The target was a double zinc ribbon from Planctomycetota.

Target sequence: MLTIGTCRLCGAGPLGLRRCGVCRRVVVLCDECDAAWPTADTGVRPTYSIEGDMPCPGCRASLVSDGSGWATRDEALEASWDIPMDGLREVPANDPAPPLRGN

Starting nanobody, numbered sequentially along the chain: QVQLQESGGGSVQAGGSLKLSCAASGRTSSLIAIGWFRQAPGQDREFVATIFWLGVAFYADSVKGRFTISRDNAKNTGYLQMNSLKPEDTAVYYCAARPLRSETPSRYFAYWGQGTQVTVSS

A model of the two together, with the target as the first chain:
């Protein structure tokens, strides 16, 4: 998956570019804690559901329903993402994040 | 292998306050979220609050403005400050924790305490 950095909620998950299967927006989804943002500005409050259905910040459809997926480079370009493509790093999906250090 | 132990429950009059604690022990290297749930007799367990590792919290509508969740990552401990308590807040309160998926393959709370009773009388 294409990533823009590390999640500011859980401190562990990669922030991946996720294509919504319904509205076709490319959004940010944390692959650890399932929080989602409509843009690369992860300083704003994310969309989050305790039920784990991962609602799209744009249309509320599930980001794990049919037609959804990790965005390809072509899909990110078509969505006119304002992050330069050389600033995106590809990582394997669902890989373990480094452990959080609490002490 | 994480064990959760709640404390701070008890009986109070309506309008009173209590502070619950949840101490995590065992292999506690990463708890990405700590949460509180409650169950009243004859009802399903309901979500109360959760706090993520970096301090962002989410609350059930029924407790917003009255309850505050916090955590001390150095102590692996979560807290629930409950103010303006009402008789309908009477329940067993459960602490729950969500580890990294690399340590426990689940997107949900995997560890649970045994619960602490909170009783609010009129």
């Amino acid at each position: 998956m294409l990533t823009i950095g590390t999640c500011r909620l859980c401190g562990a998950g990669p922030l991946g570019l996720r294509r919504c299967g319904v509205c076709r927006r490319v959004v940010v989804l944390c692959d650890e804690c399932d929080a989602a943002w409509p843009t690369a500005d992860t300083g704003v409050r994310p969309t989050y559901s305790i039920e784990g259905d991962m609602p799209c910040p744009g249309c509320r459809a599930s980001l794990v329903s049919d037609g959804s997926g990790w965005a390809t480079r072509d899909e990110a370009l078509e969505a006119s993402w304002d992050i330069p493509m050389d600033g995106l790093r590809e990582v394997p999906a669902n890989d373990p994040a480094p452990p959080l250090r609490g002490n | 292998q994480v064990q959760l132990q709640e404390s701070g429950g008890g009986s109070v009059q309506a309008g009173g306050s209590l502070k619950l604690s949840c101490a995590a022990s065992g292999r506690t290297s990463s708890l990405i979220a700590i949460g509180w749930f409650r169950q009243a007799p004859g009802q399903d367990r309901e979500f109360v609050a959760t706090i993520f590792w970096l301090g962002v919290a989410f609350y059930a509508d029924s407790v917003k403005g009255r309850f505050t969740i916090s955590r001390d990552n150095a102590k692996n401990t979560g807290y629930l400050q409950m103010n303006s308590l009402k008789p309908e807040d009477t329940a067993v309160y459960y602490c729950a924790a969500r580890p990294l998926r690399s340590e426990t393959p689940s997107r949900y709370f995997a560890y649970w305490g045994q619960g602490t009773q909170v009783t609010v009388s009129s």

All structures and binding outcomes described here were predicted by computation, not measured.

## Mutant 1: I32Y

The binder's I32, in CDR1, lay against target C10, E32 and C33. Carrying I32Y, the nanobody was predicted to bind far more weakly than the starting design, which remained the running best. The mutant could not be placed reliably on the target, perhaps because the ring was too bulky for this site.

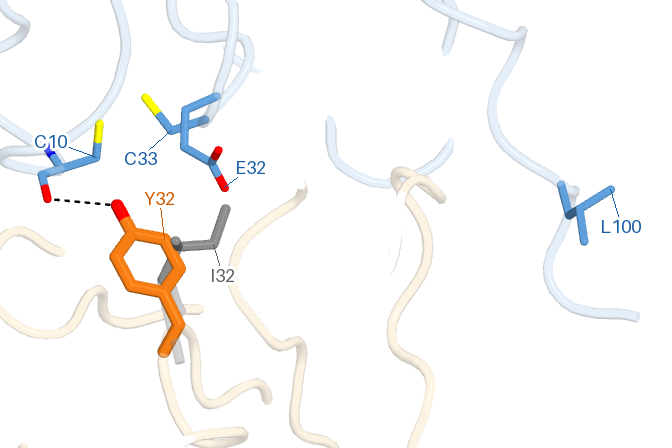
I32Y beside target C10, E32, C33 and L100, with the old side chain gray, the new one orange and target residues blue. Dashes in these pictures mark polar contacts in a single prediction; the text follows the consensus of the predictions, so the two can differ.

## Mutant 2: R98N

In CDR3, R98 hydrogen-bonded to the target's E32 backbone, touched C33 and formed a salt bridge with D34. R98N made predicted binding weaker. Asparagine held no lasting contact, probably being too short to reach this acidic patch.

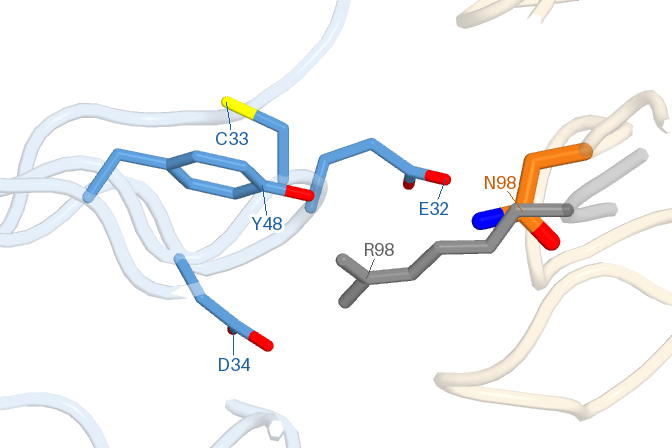
R98N with target E32, C33, D34 and Y48.

## Mutant 3: I32L

I32L moved the branch point of the side chain facing target C10, E32 and C33. This variant was modelled to bind much less tightly than the running best. Leucine kept those partners, but binder W53 lost target C10 and binder R98 lost target C33. Isoleucine's shape apparently mattered to the surrounding packing.

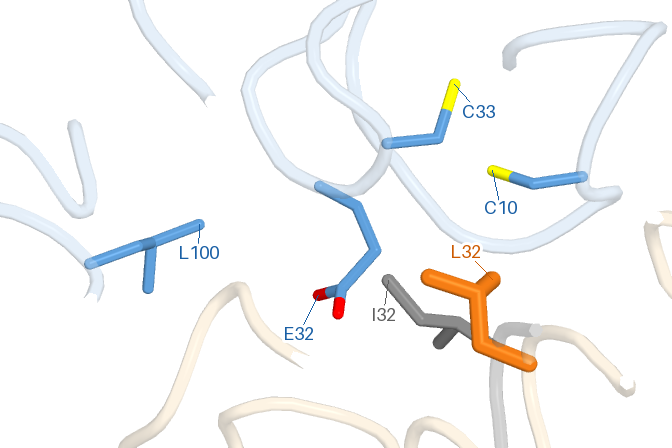
I32L with target C10, E32, C33 and L100.

## Mutant 4: F52P

F52P removed a CDR2 aromatic ring that rested on target L9, C33 and Y48. The main finding was that it weakened the predicted interaction. Proline retained L9 and Y48 but not C33, and the binder shifted. The larger ring may have helped seat the loop.

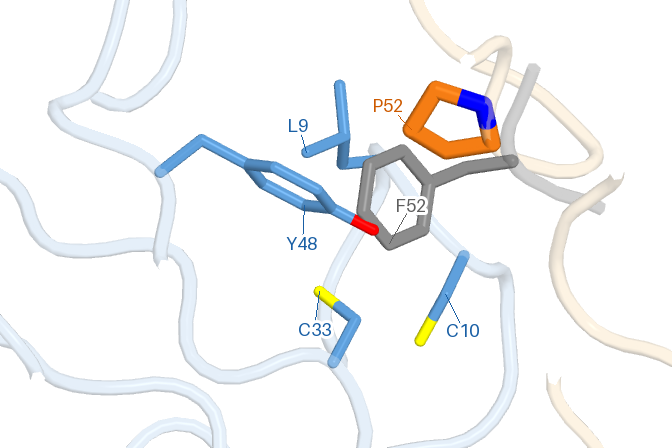
F52P with target L9, C10, C33 and Y48.

## Mutant 5: A33I

A33, in CDR1, had no consistent contact with the target. For A33I, the computed binding outlook was positive, and it became the running best. Isoleucine grazed target C33, while binder Y108 gained contact with target E51. The added bulk may have filled spare room and settled nearby loops.

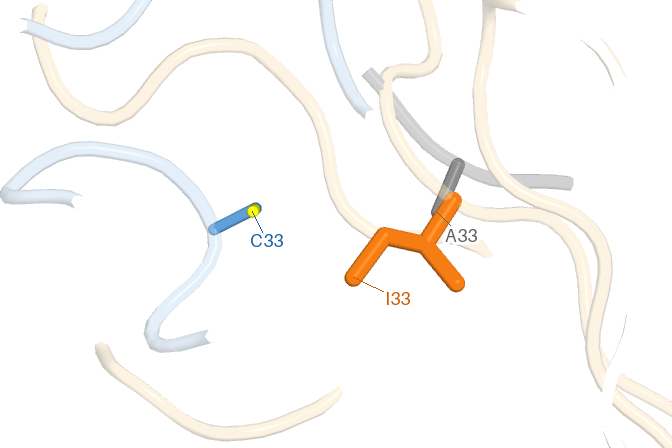
A33I with target C33.

## Mutant 6: F52L

In the new running best, binder F52 touched target L9 and C33. With F52L, the nanobody was expected to be a far weaker binder. Leucine reached both residues, yet binder I32, F58 and Y108 lost target C33, L9 and E51, respectively. The flat ring seemed to support its neighbours' packing.

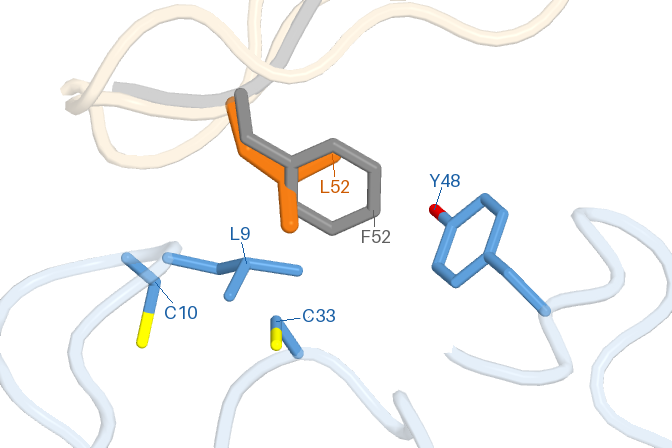
F52L with target L9, C10, C33 and Y48.

## Mutant 7: F109Y

F109Y added a hydroxyl to a CDR3 ring that brushed target I50. The mutation made modelled binding stronger and joined A33I in the running best. Tyrosine lightly touched target I50 and E51, while binder F37 gained target E51 and binder T50 gained target Y48. A more polar group plausibly suited the glutamate's surroundings.

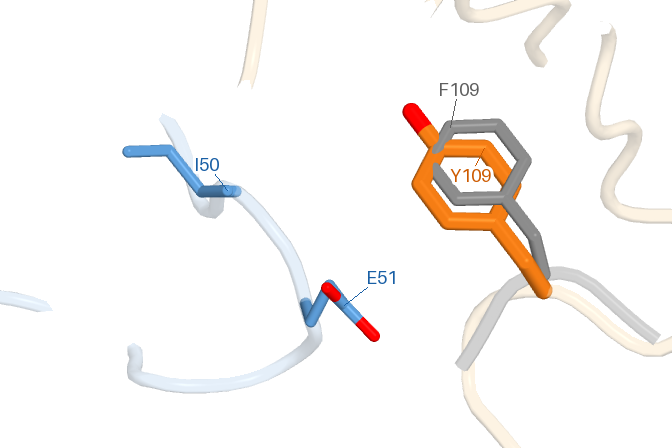
F109Y with target I50 and E51.

## Mutant 8: L54D

L54, in CDR2, covered target R8, L9, C10 and G11, and shared a backbone hydrogen bond with L9. The L54D variant was predicted to bind far less tightly than the running best. Of those interactions, aspartate kept only the packing against L9. Burying a charge against this loop was probably costly, as was losing leucine's nonpolar surface.

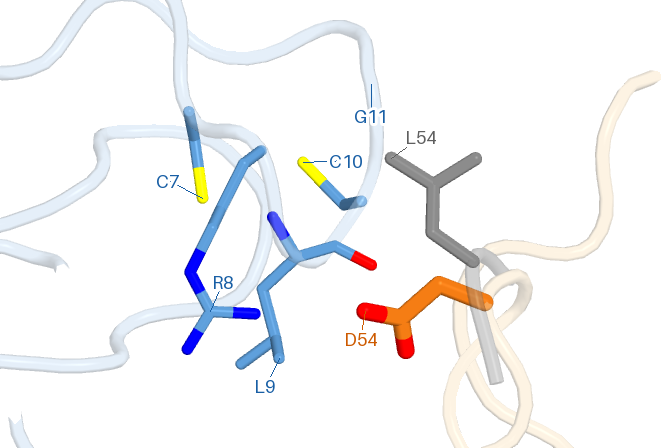
L54D with target C7, R8, L9, C10 and G11.

## Mutant 9: W53L

W53L shrank the CDR2 side chain that leaned on target C10. The point to note was a weaker computed interaction. Leucine still met C10, although binder F37 lost target E51. Tryptophan's broad face may have covered the cysteine better.

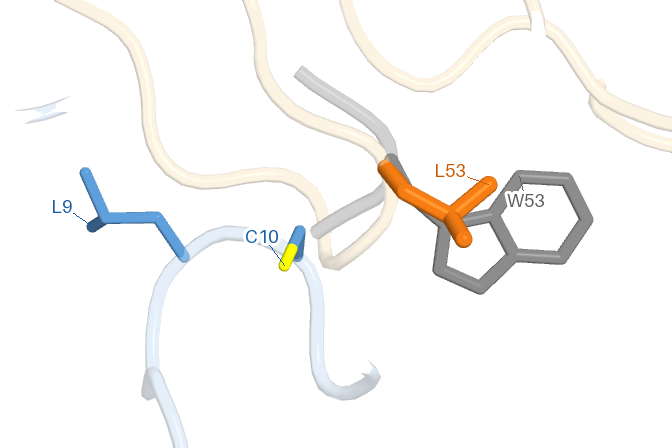
W53L with target L9 and C10.

## Mutant 10: F52L

F52L was next made in the A33I+F109Y background, where F52 still contacted target L9 and C33. The predicted outlook for binding was strongly negative. Leucine kept both partners and added target Y48, so the contacts did not explain the result, though it again suggested a preference for the aromatic ring.

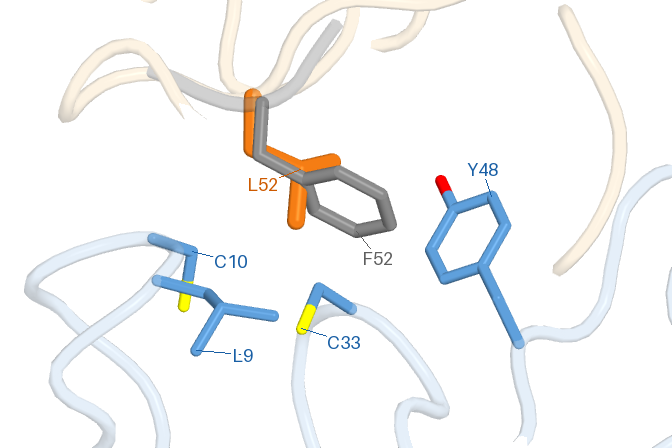
F52L beside target L9, C10, C33 and Y48.

## Mutant 11: Y109S

Binder Y109 only skimmed target I50 and E51. Carrying Y109S, the nanobody was predicted to bind much like the running best, so tyrosine stayed. Serine made no persistent contact, and the binder shifted, gaining a hydrogen bond to target Y48 and losing one to target E32. The ring appeared dispensable, and the hydroxyl common to both residues may have mattered more.

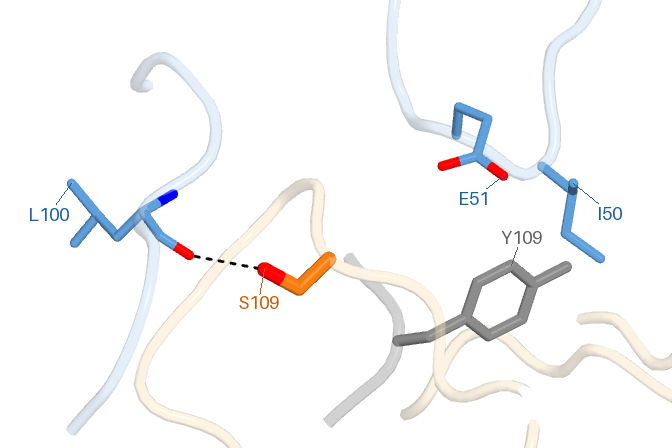
Y109S with target I50, E51 and L100.

## Mutant 12: R98P

In the running best, binder R98 hydrogen-bonded to the target's E32 backbone. R98P made computed binding much weaker. Proline found no stable partner, and the binder moved on the target. It could not donate the hydrogen bond and may also have distorted CDR3.

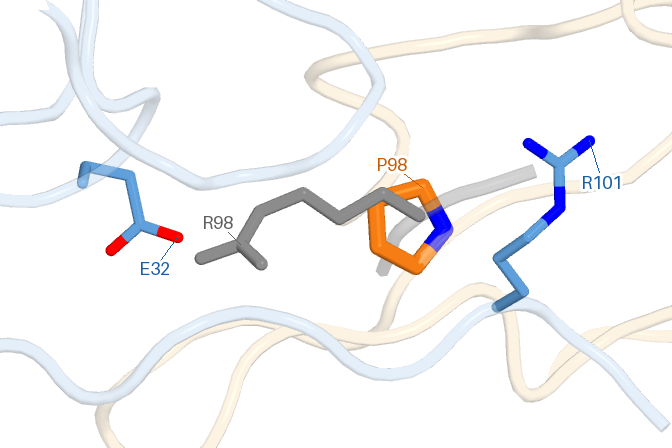
R98P with target E32 and R101.

## Mutant 13: R101K

The binder's R101, in CDR3, formed a salt bridge with target D31 and hydrogen-bonded to that residue's backbone. It also touched target E32 and N94, and its own backbone bonded to E32. The R101K variant was modelled to bind more tightly and became the running best. Lysine preserved everything except the N94 contact. It may have fitted the acidic site more easily, but no new contact accounted for the gain.

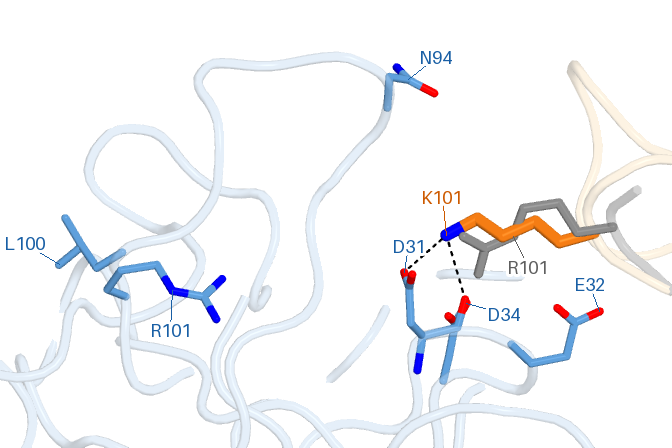
R101K with target D31, E32, D34, N94, L100 and R101.

## Mutant 14: R98Y

R98Y replaced the arginine bonded to the target's E32 backbone with an aromatic residue. What stood out was a greatly weakened predicted interaction. Tyrosine hydrogen-bonded to target D34 and lay against D34 and I50, while the binder shifted and its I32 lost target E32. The new contacts apparently could not replace the bond to E32, which asparagine and proline had also lacked.

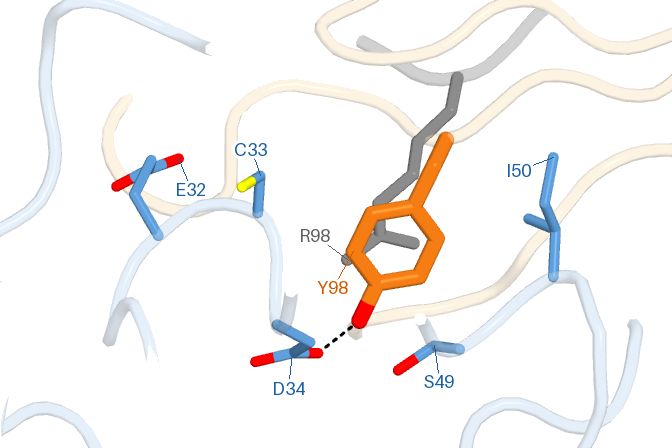
R98Y with target E32, C33, D34, S49 and I50.

## Mutant 15: L54P

Binder L54 spanned target R8 through G11 and paired its backbone with that of L9. For L54P, the modelled binding outlook was sharply negative. Proline touched only L9 and, having no amide hydrogen, lost the backbone bond. As with aspartate, the reduced hold on this loop probably outweighed contacts gained elsewhere.

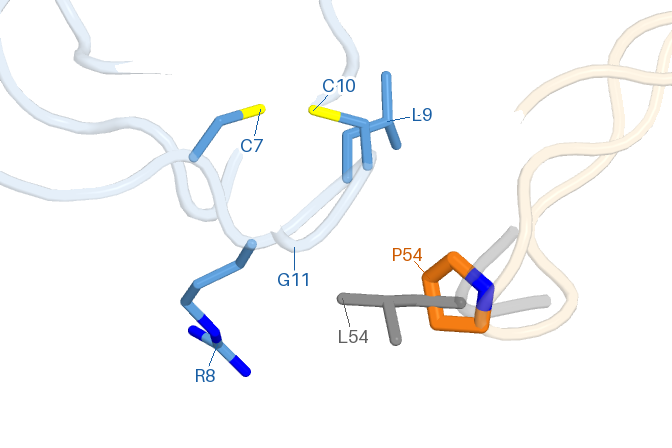
L54P with target C7, R8, L9, C10 and G11.

## Mutant 16: L100H

The binder's L100, in CDR3, rested against target E32. With L100H, the nanobody was expected to bind about as well as the running best, and leucine was retained. Histidine made glancing contact with target A12 and E32, suggesting that this position tolerated a more polar residue.

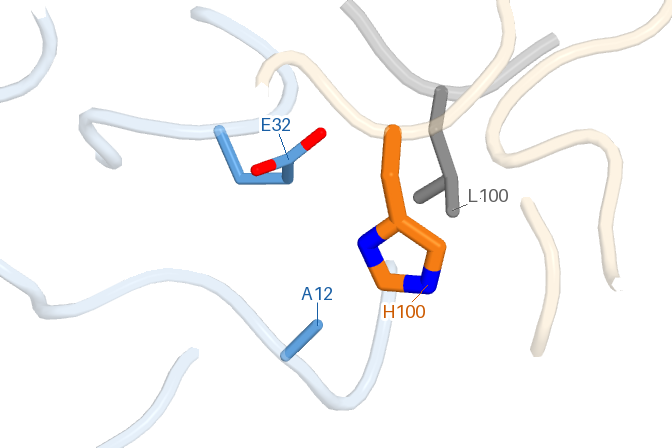
L100H with target A12 and E32.

## What the predictions favored

The best design was A33I+R101K+F109Y, predicted with a confident interface to bind far better than the starting nanobody.

Final sequence: QVQLQESGGGSVQAGGSLKLSCAASGRTSSLIIIGWFRQAPGQDREFVATIFWLGVAFYADSVKGRFTISRDNAKNTGYLQMNSLKPEDTAVYYCAARPLKSETPSRYYAYWGQGTQVTVSS

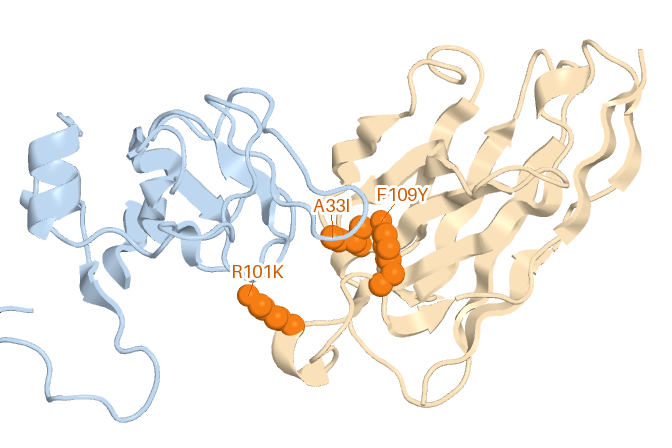
The final complex, with the target pale blue, the binder pale orange and the A33I, R101K and F109Y side chains as orange spheres.

The predictions favored closely fitting nonpolar side chains over target L9, C10 and C33: isoleucine at binder positions 32 and 33, aromatic rings at 52 and 53, and leucine at 54 with its backbone free to hydrogen-bond. Binder F37, F47, F58 and Y108 packed along the target's R45 to G52 stretch, but were never varied.

At target D31 and E32, the preference was for long, positively charged hydrogen-bond donors, with arginine at binder position 98 and lysine at 101. There was more freedom at 100, which accepted leucine or histidine, and at 109, which accepted tyrosine or serine. The changes to avoid were reshaping I32, removing the aromatic rings at 52 or 53, placing aspartate or proline at 54, and giving up the bond from R98 to the target's backbone.